Student: How does a binder grip a mostly helical surface crowded with carboxylates and small polar groups, which are costly to strip of water? That is the problem at this site on a RidA family protein from a Candidatus Bathyarchaeota archaeon.

The target is: MRKRYYIRPGMEKYPFSSAVKAGDYIFVSGTAALEDEQGNKLTTVEEQTHEIMRQFRESLDQYGASMDDIVKVSVYIAEQDQWDDMNTVYRSYFGDNLPARVTCVAGLAISGFLVEMDCIAYKP

The starting nanobody is: EVQLVESGGGVVQPGGSLRLSCAASGFTSGLDYAYWYRQAAGIERELIAHIHQRDRTYYVDSVKGRFTISRDNSENTMYLQMNSLRAEDTGLYYCAAQDGATVKKGIYKKYWGQGTLVTVSS

Backbone model:
């Protein structure tokens, strides 16, 4: 089984890859963001969800994969009342073949994170 | 019947401004989830801004600082103020919205307007 590791530029110091392809499966690490690429602060669950999806797309692109290749998503939201706002953004990134998903309300490791997600893609 | 009707499109020079309006009717919970999209010729329709509950806004990078989305719930109307317009802003602008009541039931599909044309040319 071949393994290919990807680390986003600027993340080289941290003790995890950004994504790993093992065989036909791509595992994208837990992703959460307080800033966009331009350094603008992301203070709402909507803004943070949009940036998570951009980073998922960027990581999958490294393996020739796209959002349509995602088969599983784990979603962690900081507060229960963010459910509908997160989902309305999340839904806009997927076609009719929705990934399997778990969603939990959970304390997130870094102050300011309102949402964190990981995903698994299948790209044979 | 839910309806969204855009207005305010037109021809403007680079650097100019336009204000788009979207009048809504038939929504149970008002415009809790409201969106502007645009479609340039030969390109898929793209999200450019949205305003959600409690006036939380989002803008794509290409319009940040130039465009402002807003709404007036007393008039069931949302707006897009477009400043510092560029040639690449030319396109058909659509408003879209979801009814907050259906979102609470897990229904996330959008209702769409017919579009208003914005042309930025010298």

Tutor: The structures and the effect of every swap are inferred by computation, not measured. Numbering runs sequentially along each chain, without an antibody scheme. Swaps are always in the binder, and each mutant is built on and compared with the baseline, the best design so far.

Student: Gln53 in CDR2 hydrogen-bonds to target Asp85. Might Q53R be expected to bind more poorly?

Tutor: No; predicted binding is similar, so the baseline stays. Arg53 forms a salt bridge with target Asp85 and a hydrogen bond to the backbone of target Asp81, whose side chain now pairs with binder Arg54. The cost of desolvating these charges may cancel their attraction.

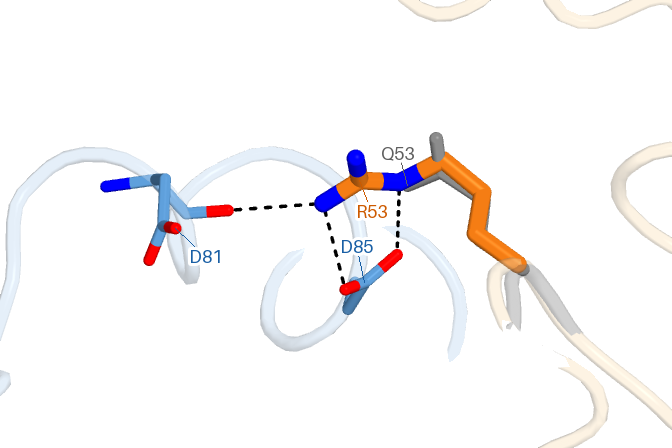
Q53R beside target Asp81 and Asp85, with the old side chain gray, the new one orange and target residues blue. The close-ups each come from a single predicted structure, whose polar contacts are dashed; the text follows the consensus of the predictions, so the two can differ.

Student: In CDR2, Thr57 grazes target Glu47, while Tyr58 rests against target Glu47 and His50. I'm curious whether T57Y with Y58S leaves the target bound more firmly.

Tutor: No, far less firmly in the prediction, with no reliable placement of the binder. Losing the ring at 58 or adding bulk at 57 could each be responsible.

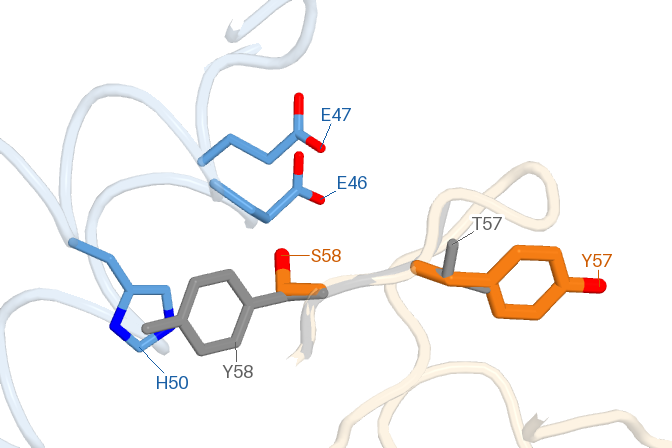
T57Y and Y58S, laid onto the baseline pose, near target Glu46, Glu47 and His50.

Student: Arg56 in CDR2 lies against target Thr44 and Glu46 and forms salt bridges with target Glu46 and Asp85. Is R56Y an improvement or a regression?

Tutor: A large predicted regression, leaving no dependable pose. Tyrosine has no positive charge to offer those carboxylates, which probably explains the loss.

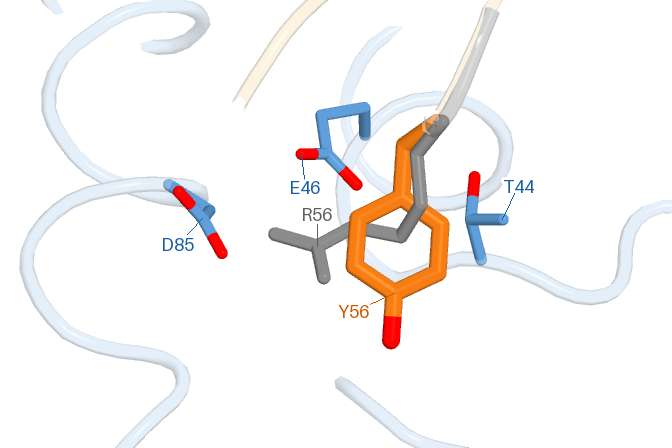
R56Y, laid onto the baseline pose, with target Thr44, Glu46 and Asp85.

Student: Arg54 in CDR2 only brushes target Asp81 and Asp85. Does R54K do anything to binding at all?

Tutor: Not really; it is computed to be neutral and is not kept. Lys54 just reaches target Asp81. Either positive side chain seems adequate at this fringe.

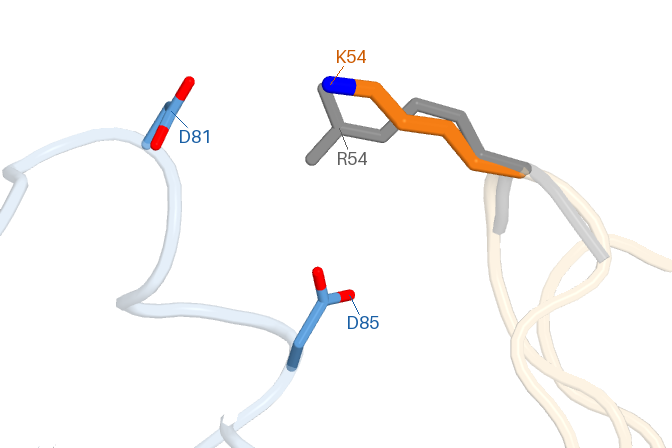
R54K near target Asp81 and Asp85.

Student: Return to Thr57 and its faint contact with target Glu47. Say what T57N does to the interaction.

Tutor: It is predicted to loosen it greatly, and the pose becomes uncertain. So slight a contact doesn't explain that. Perhaps the branched threonine supports the local backbone shape.

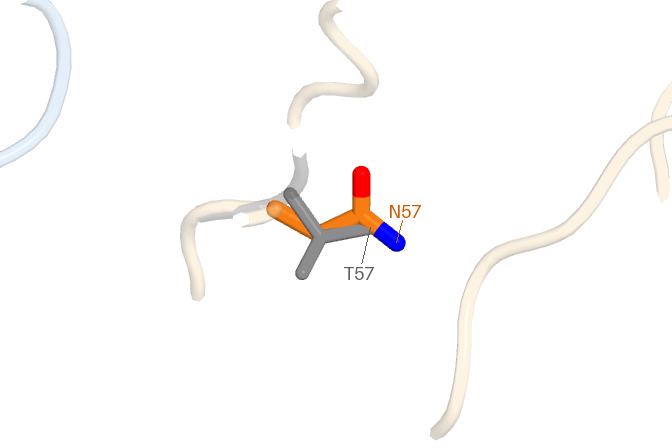
T57N, laid onto the baseline pose, with no target residue close enough to draw.

Student: Tyr58 leans on target Glu47 and His50. Does the Y58H mutant still hold on as well as before?

Tutor: No, it is expected to hold on far less well, and its contacts cannot be assigned with confidence. The smaller, more polar ring may cover target His50 poorly.

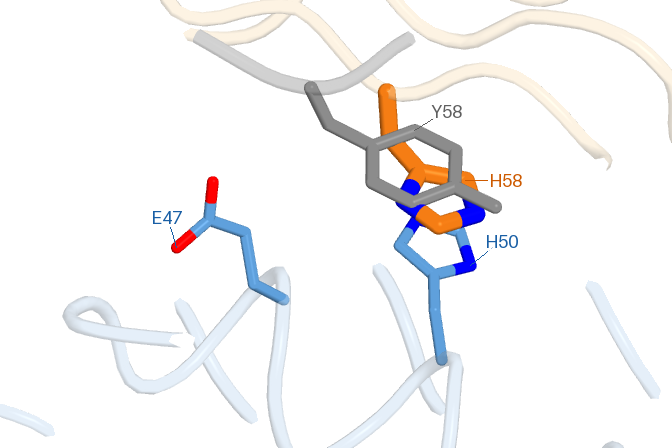
Y58H with target Glu47 and His50.

Student: Lys104 in CDR3 skims target Asp84. Might K104G bind more poorly, or would it do as well or better?

Tutor: Much poorer binding is expected, with no trustworthy pose. The contacts give little explanation. Glycine may make the loop too flexible, or the lost charge may matter near this acidic surface.

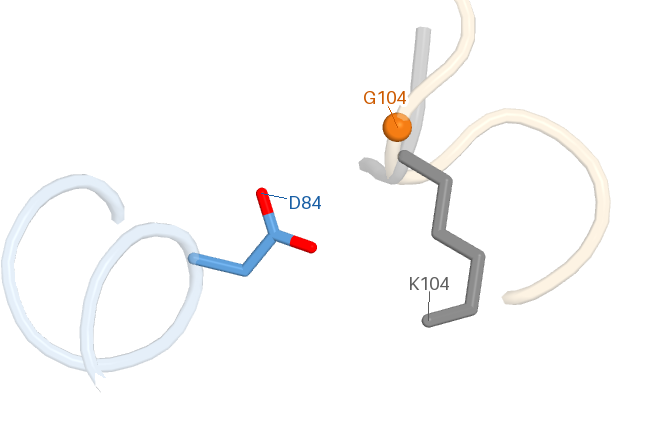
K104G, laid onto the baseline pose, near target Asp84.

Student: Lys110 in CDR3 scarcely reaches target Ser92. Does K110L leave the target bound more firmly than the baseline does?

Tutor: Yes, more firmly by prediction, and it becomes the baseline. Leu110 settles against target Arg91. Binder Tyr35 hydrogen-bonds to the backbone of target Thr88 and contacts target Ser92, whose backbone bonds to binder Tyr37. Meanwhile, binder Tyr33 loses its bond to target Asp85, and binder His50 and His52 stop packing against target Glu46. Leucine plausibly suits the arginine's hydrocarbon stem without repelling its charge, letting the interface shift.

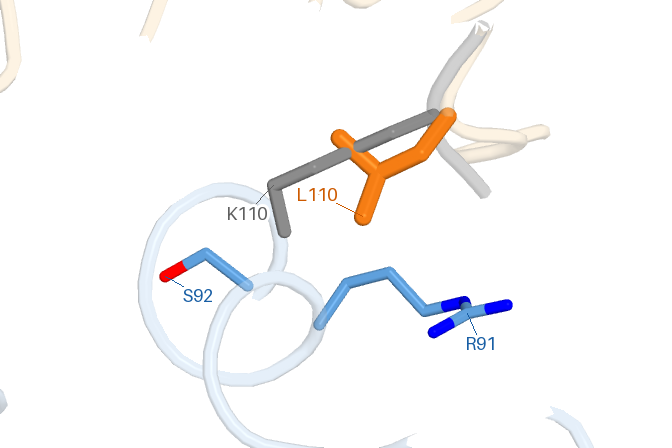
K110L with target Arg91 and Ser92, the old binder laid onto the new pose.

Student: His52 in CDR2 now sits against target Thr88, and Thr102 in CDR3 has no lasting contact. Is H52L with T102E an improvement or a regression?

Tutor: A predicted regression. Leu52 only grazes target Glu46, Thr88 and Val89, Glu102 finds no steady partner, and binder Val103 loses its packing against target Asp84. Leucine may fit this polar patch poorly, but the two swaps cannot be separated.

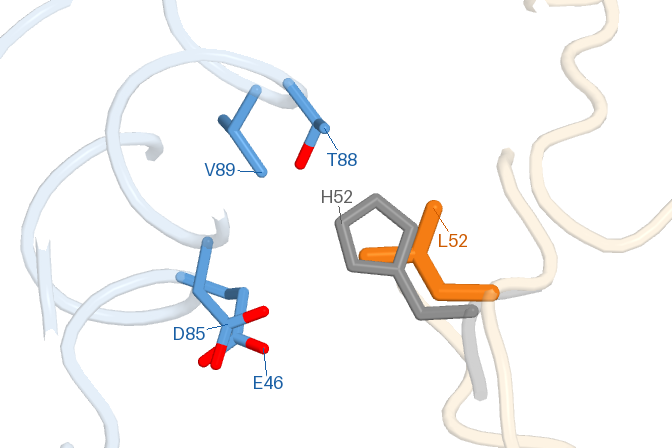
H52L among target Glu46, Asp85, Thr88 and Val89.

Student: Tyr33 in CDR1 presses against target Thr88. Say what Y33T does to the interaction.

Tutor: It loosens the modelled interaction sharply, and no convincing pose remains. Threonine is probably too short to fill the ring's place.

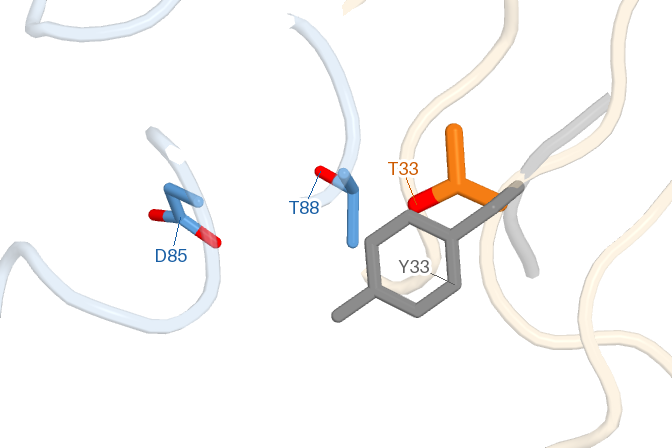
Y33T near target Asp85 and Thr88.

Student: Tyr108 in CDR3 hydrogen-bonds to target Trp83, Asp84 and Asn87, and nestles against target Asp84, Asn87, Thr88 and Arg91. Does Y108K hold on as well as before?

Tutor: No, its predicted hold is far weaker and its placement unresolved. Lysine likely cannot replace both a broad ring and a well-positioned hydroxyl, and it would bring positive charge near target Arg91.

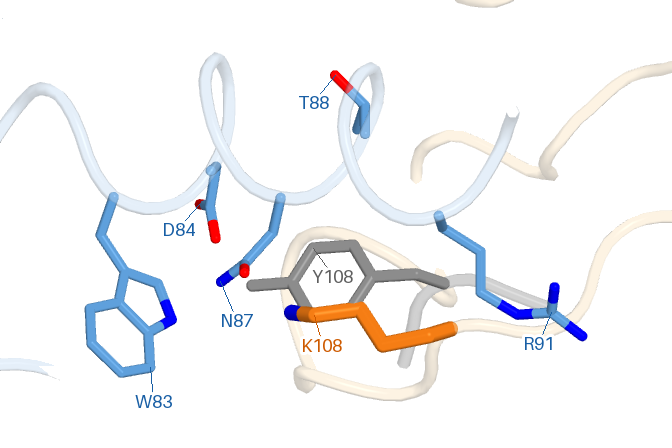
Y108K, laid onto the baseline pose, with target Trp83, Asp84, Asn87, Thr88 and Arg91.

Student: The binder's His50, in CDR2, packs against and hydrogen-bonds to the target's His50. Might H50N be expected to bind more poorly?

Tutor: No; it is predicted to bind better, and joins K110L in the baseline. Asn50 keeps the hydrogen bond without the packing, while binder Tyr108 loses its bond to target Asn87. Those changes don't explain the gain, though a compact amide may be easier to accommodate than a ring.

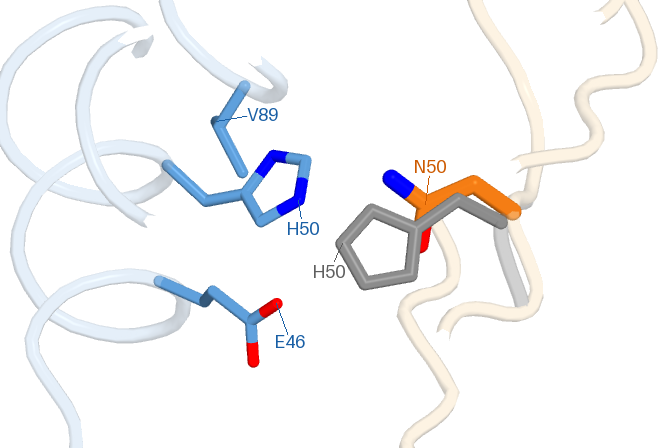
H50N with target Glu46, His50 and Val89.

Student: Asn50 bonds to target His50, while Gln98 in CDR3 touches target Thr88 and hydrogen-bonds to its backbone. I wonder whether N50S with Q98F holds the target more firmly.

Tutor: No, less firmly, as computed. Ser50 keeps its bond, and Phe98 lies against target Thr88 and Arg91 without the backbone bond. Binder His52 trades a hydrogen bond to target Glu46 for packing there and on target Val89. Binder Tyr108 regains its bond to target Asn87 but comes off target Arg91. The lost hydrogen bonds may matter, though neither swap can be singled out.

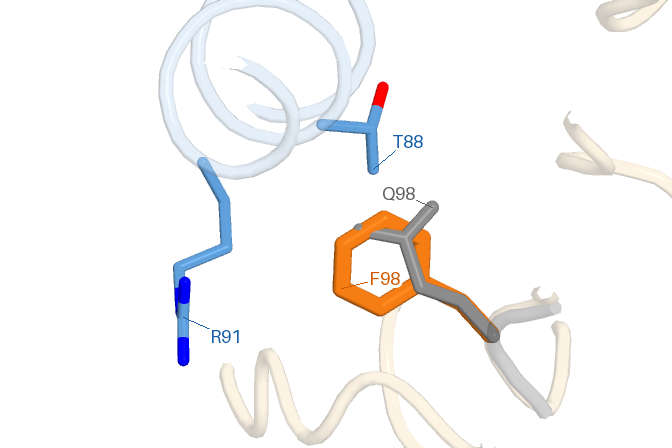
Q98F beside target Thr88 and Arg91.

Student: Lys105 in CDR3 makes no consistent target contact. Does K105L do anything to binding?

Tutor: Not really; the prediction is neutral, so Lys105 stays. Leucine finds no steady partner either, which probably accounts for the tolerance.

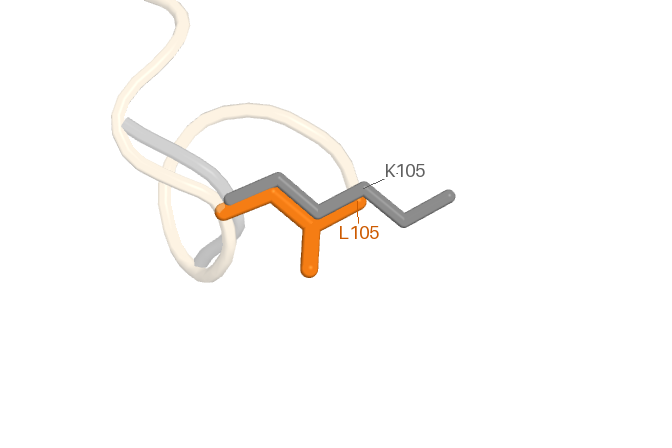
K105L, with no target residue near enough to draw.

Student: In CDR3, Val103 rests on target Asp84 and Thr88, and Leu110 now only brushes target Arg91 and Ser92. Say what V103N with L110W does to the interaction.

Tutor: The pair is expected to loosen it severely, with no reliable pose to inspect. Asparagine might spoil a small nonpolar contact, tryptophan might be too bulky, or both.

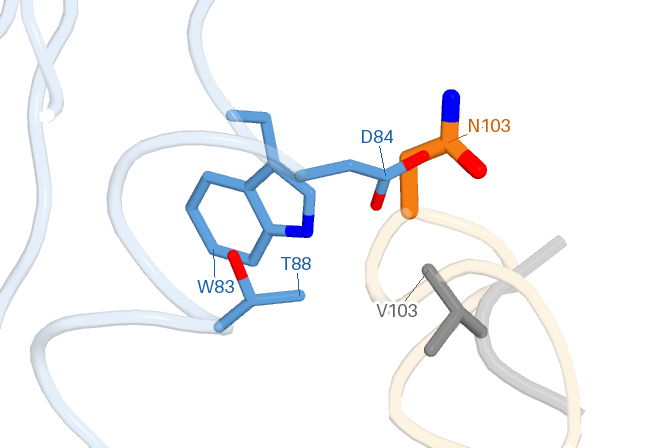
V103N, laid onto the baseline pose, with target Trp83, Asp84 and Thr88.

Student: Back to Asn50 and its hydrogen bond to target His50. Does N50R hold on as well as the baseline?

Tutor: No, far less well in the prediction, and the binder's position is uncertain. Arginine is probably too long for a spot that accepts histidine and asparagine, even with target Glu46 nearby.

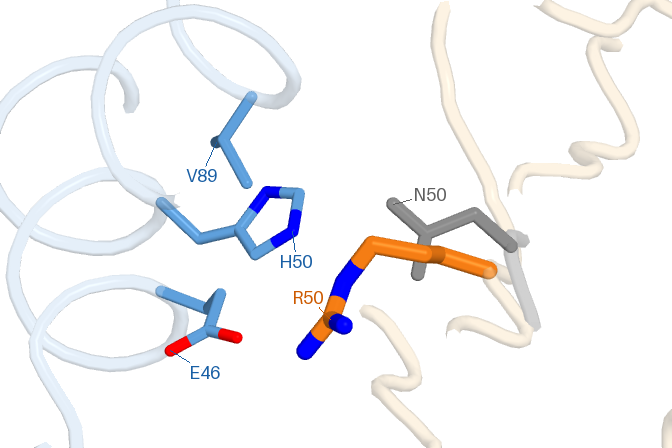
N50R with target Glu46, His50 and Val89.

Student: Tyr33 meets target Thr88, and Tyr58 meets target His50. Is Y33K with Y58H an improvement or a regression?

Tutor: A large computed regression, without a credible pose. Y58H alone fares badly on the starting design, so it might suffice here. The share due to Y33K is unknown, although Y33T suggests that ring matters too.

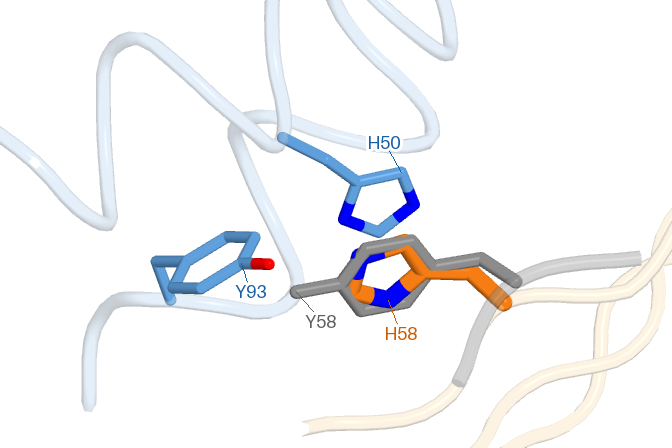
Y58H near target His50 and Tyr93.

Student: In this baseline, neither Gln53 nor Thr102 keeps a steady target contact. Might Q53R with T102E be expected to bind more poorly?

Tutor: No; better binding is predicted, and both swaps are kept. Arg53 forms a salt bridge with target Asp85, while Glu102 has no stable partner. Binder Asn50 gains packing against target His50, and binder His52 shifts its packing from target Thr88 to target Glu46 and Asp85. The salt bridge is a tempting explanation, but Q53R alone is neutral on the starting design, so the gain may depend on T102E or the earlier swaps.

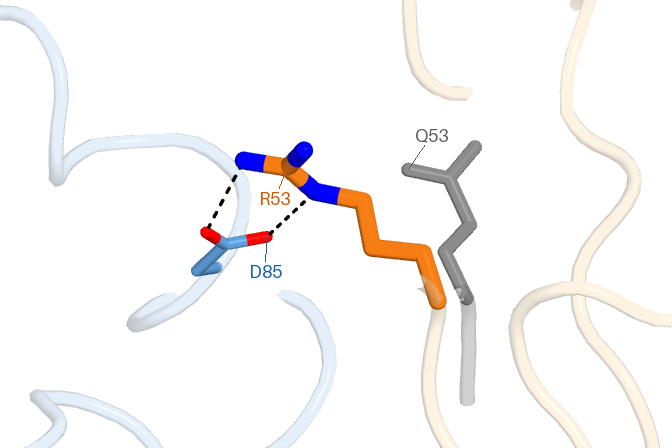
Q53R beside target Asp85.

Student: Which design comes out best overall?

Tutor: The one carrying H50N, Q53R, T102E and K110L. It has a confidently modelled interface and is predicted to bind far better than the start.

Its sequence is: EVQLVESGGGVVQPGGSLRLSCAASGFTSGLDYAYWYRQAAGIERELIANIHRRDRTYYVDSVKGRFTISRDNSENTMYLQMNSLRAEDTGLYYCAAQDGAEVKKGIYKLYWGQGTLVTVSS

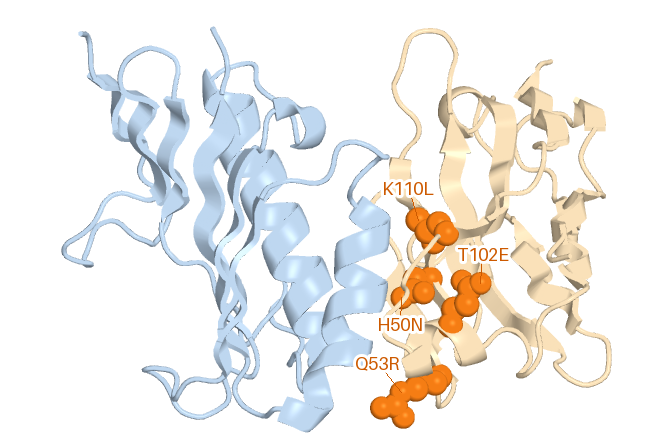
The whole final complex, with the target pale blue, the binder pale orange and the side chains changed from the start as orange spheres.

Student: So what does this target want from a binder?

Tutor: The predictions favor tyrosines spread over its helices: Tyr33 on target Thr88, Tyr58 on target His50, and Tyr108 packing and hydrogen-bonding around target Asp84 and Asn87. They favor positive charge where it reaches a carboxylate, especially Arg56 at target Glu46, and possibly Arg53 at target Asp85. Binder position 50 does best with a compact amide, and 110 with leucine beside target Arg91. The best design also retains His52 and Val103, with Tyr35, Tyr37 and Gln98 bonding to the target backbone, though no mutant isolates their contributions.

The predictions argue against trading the tyrosines at 33, 58 and 108 for smaller or charged residues, putting arginine at 50, or removing the charge at 56. They also favor keeping Thr57 and Lys104, which appear to matter much more than their faint contacts suggest.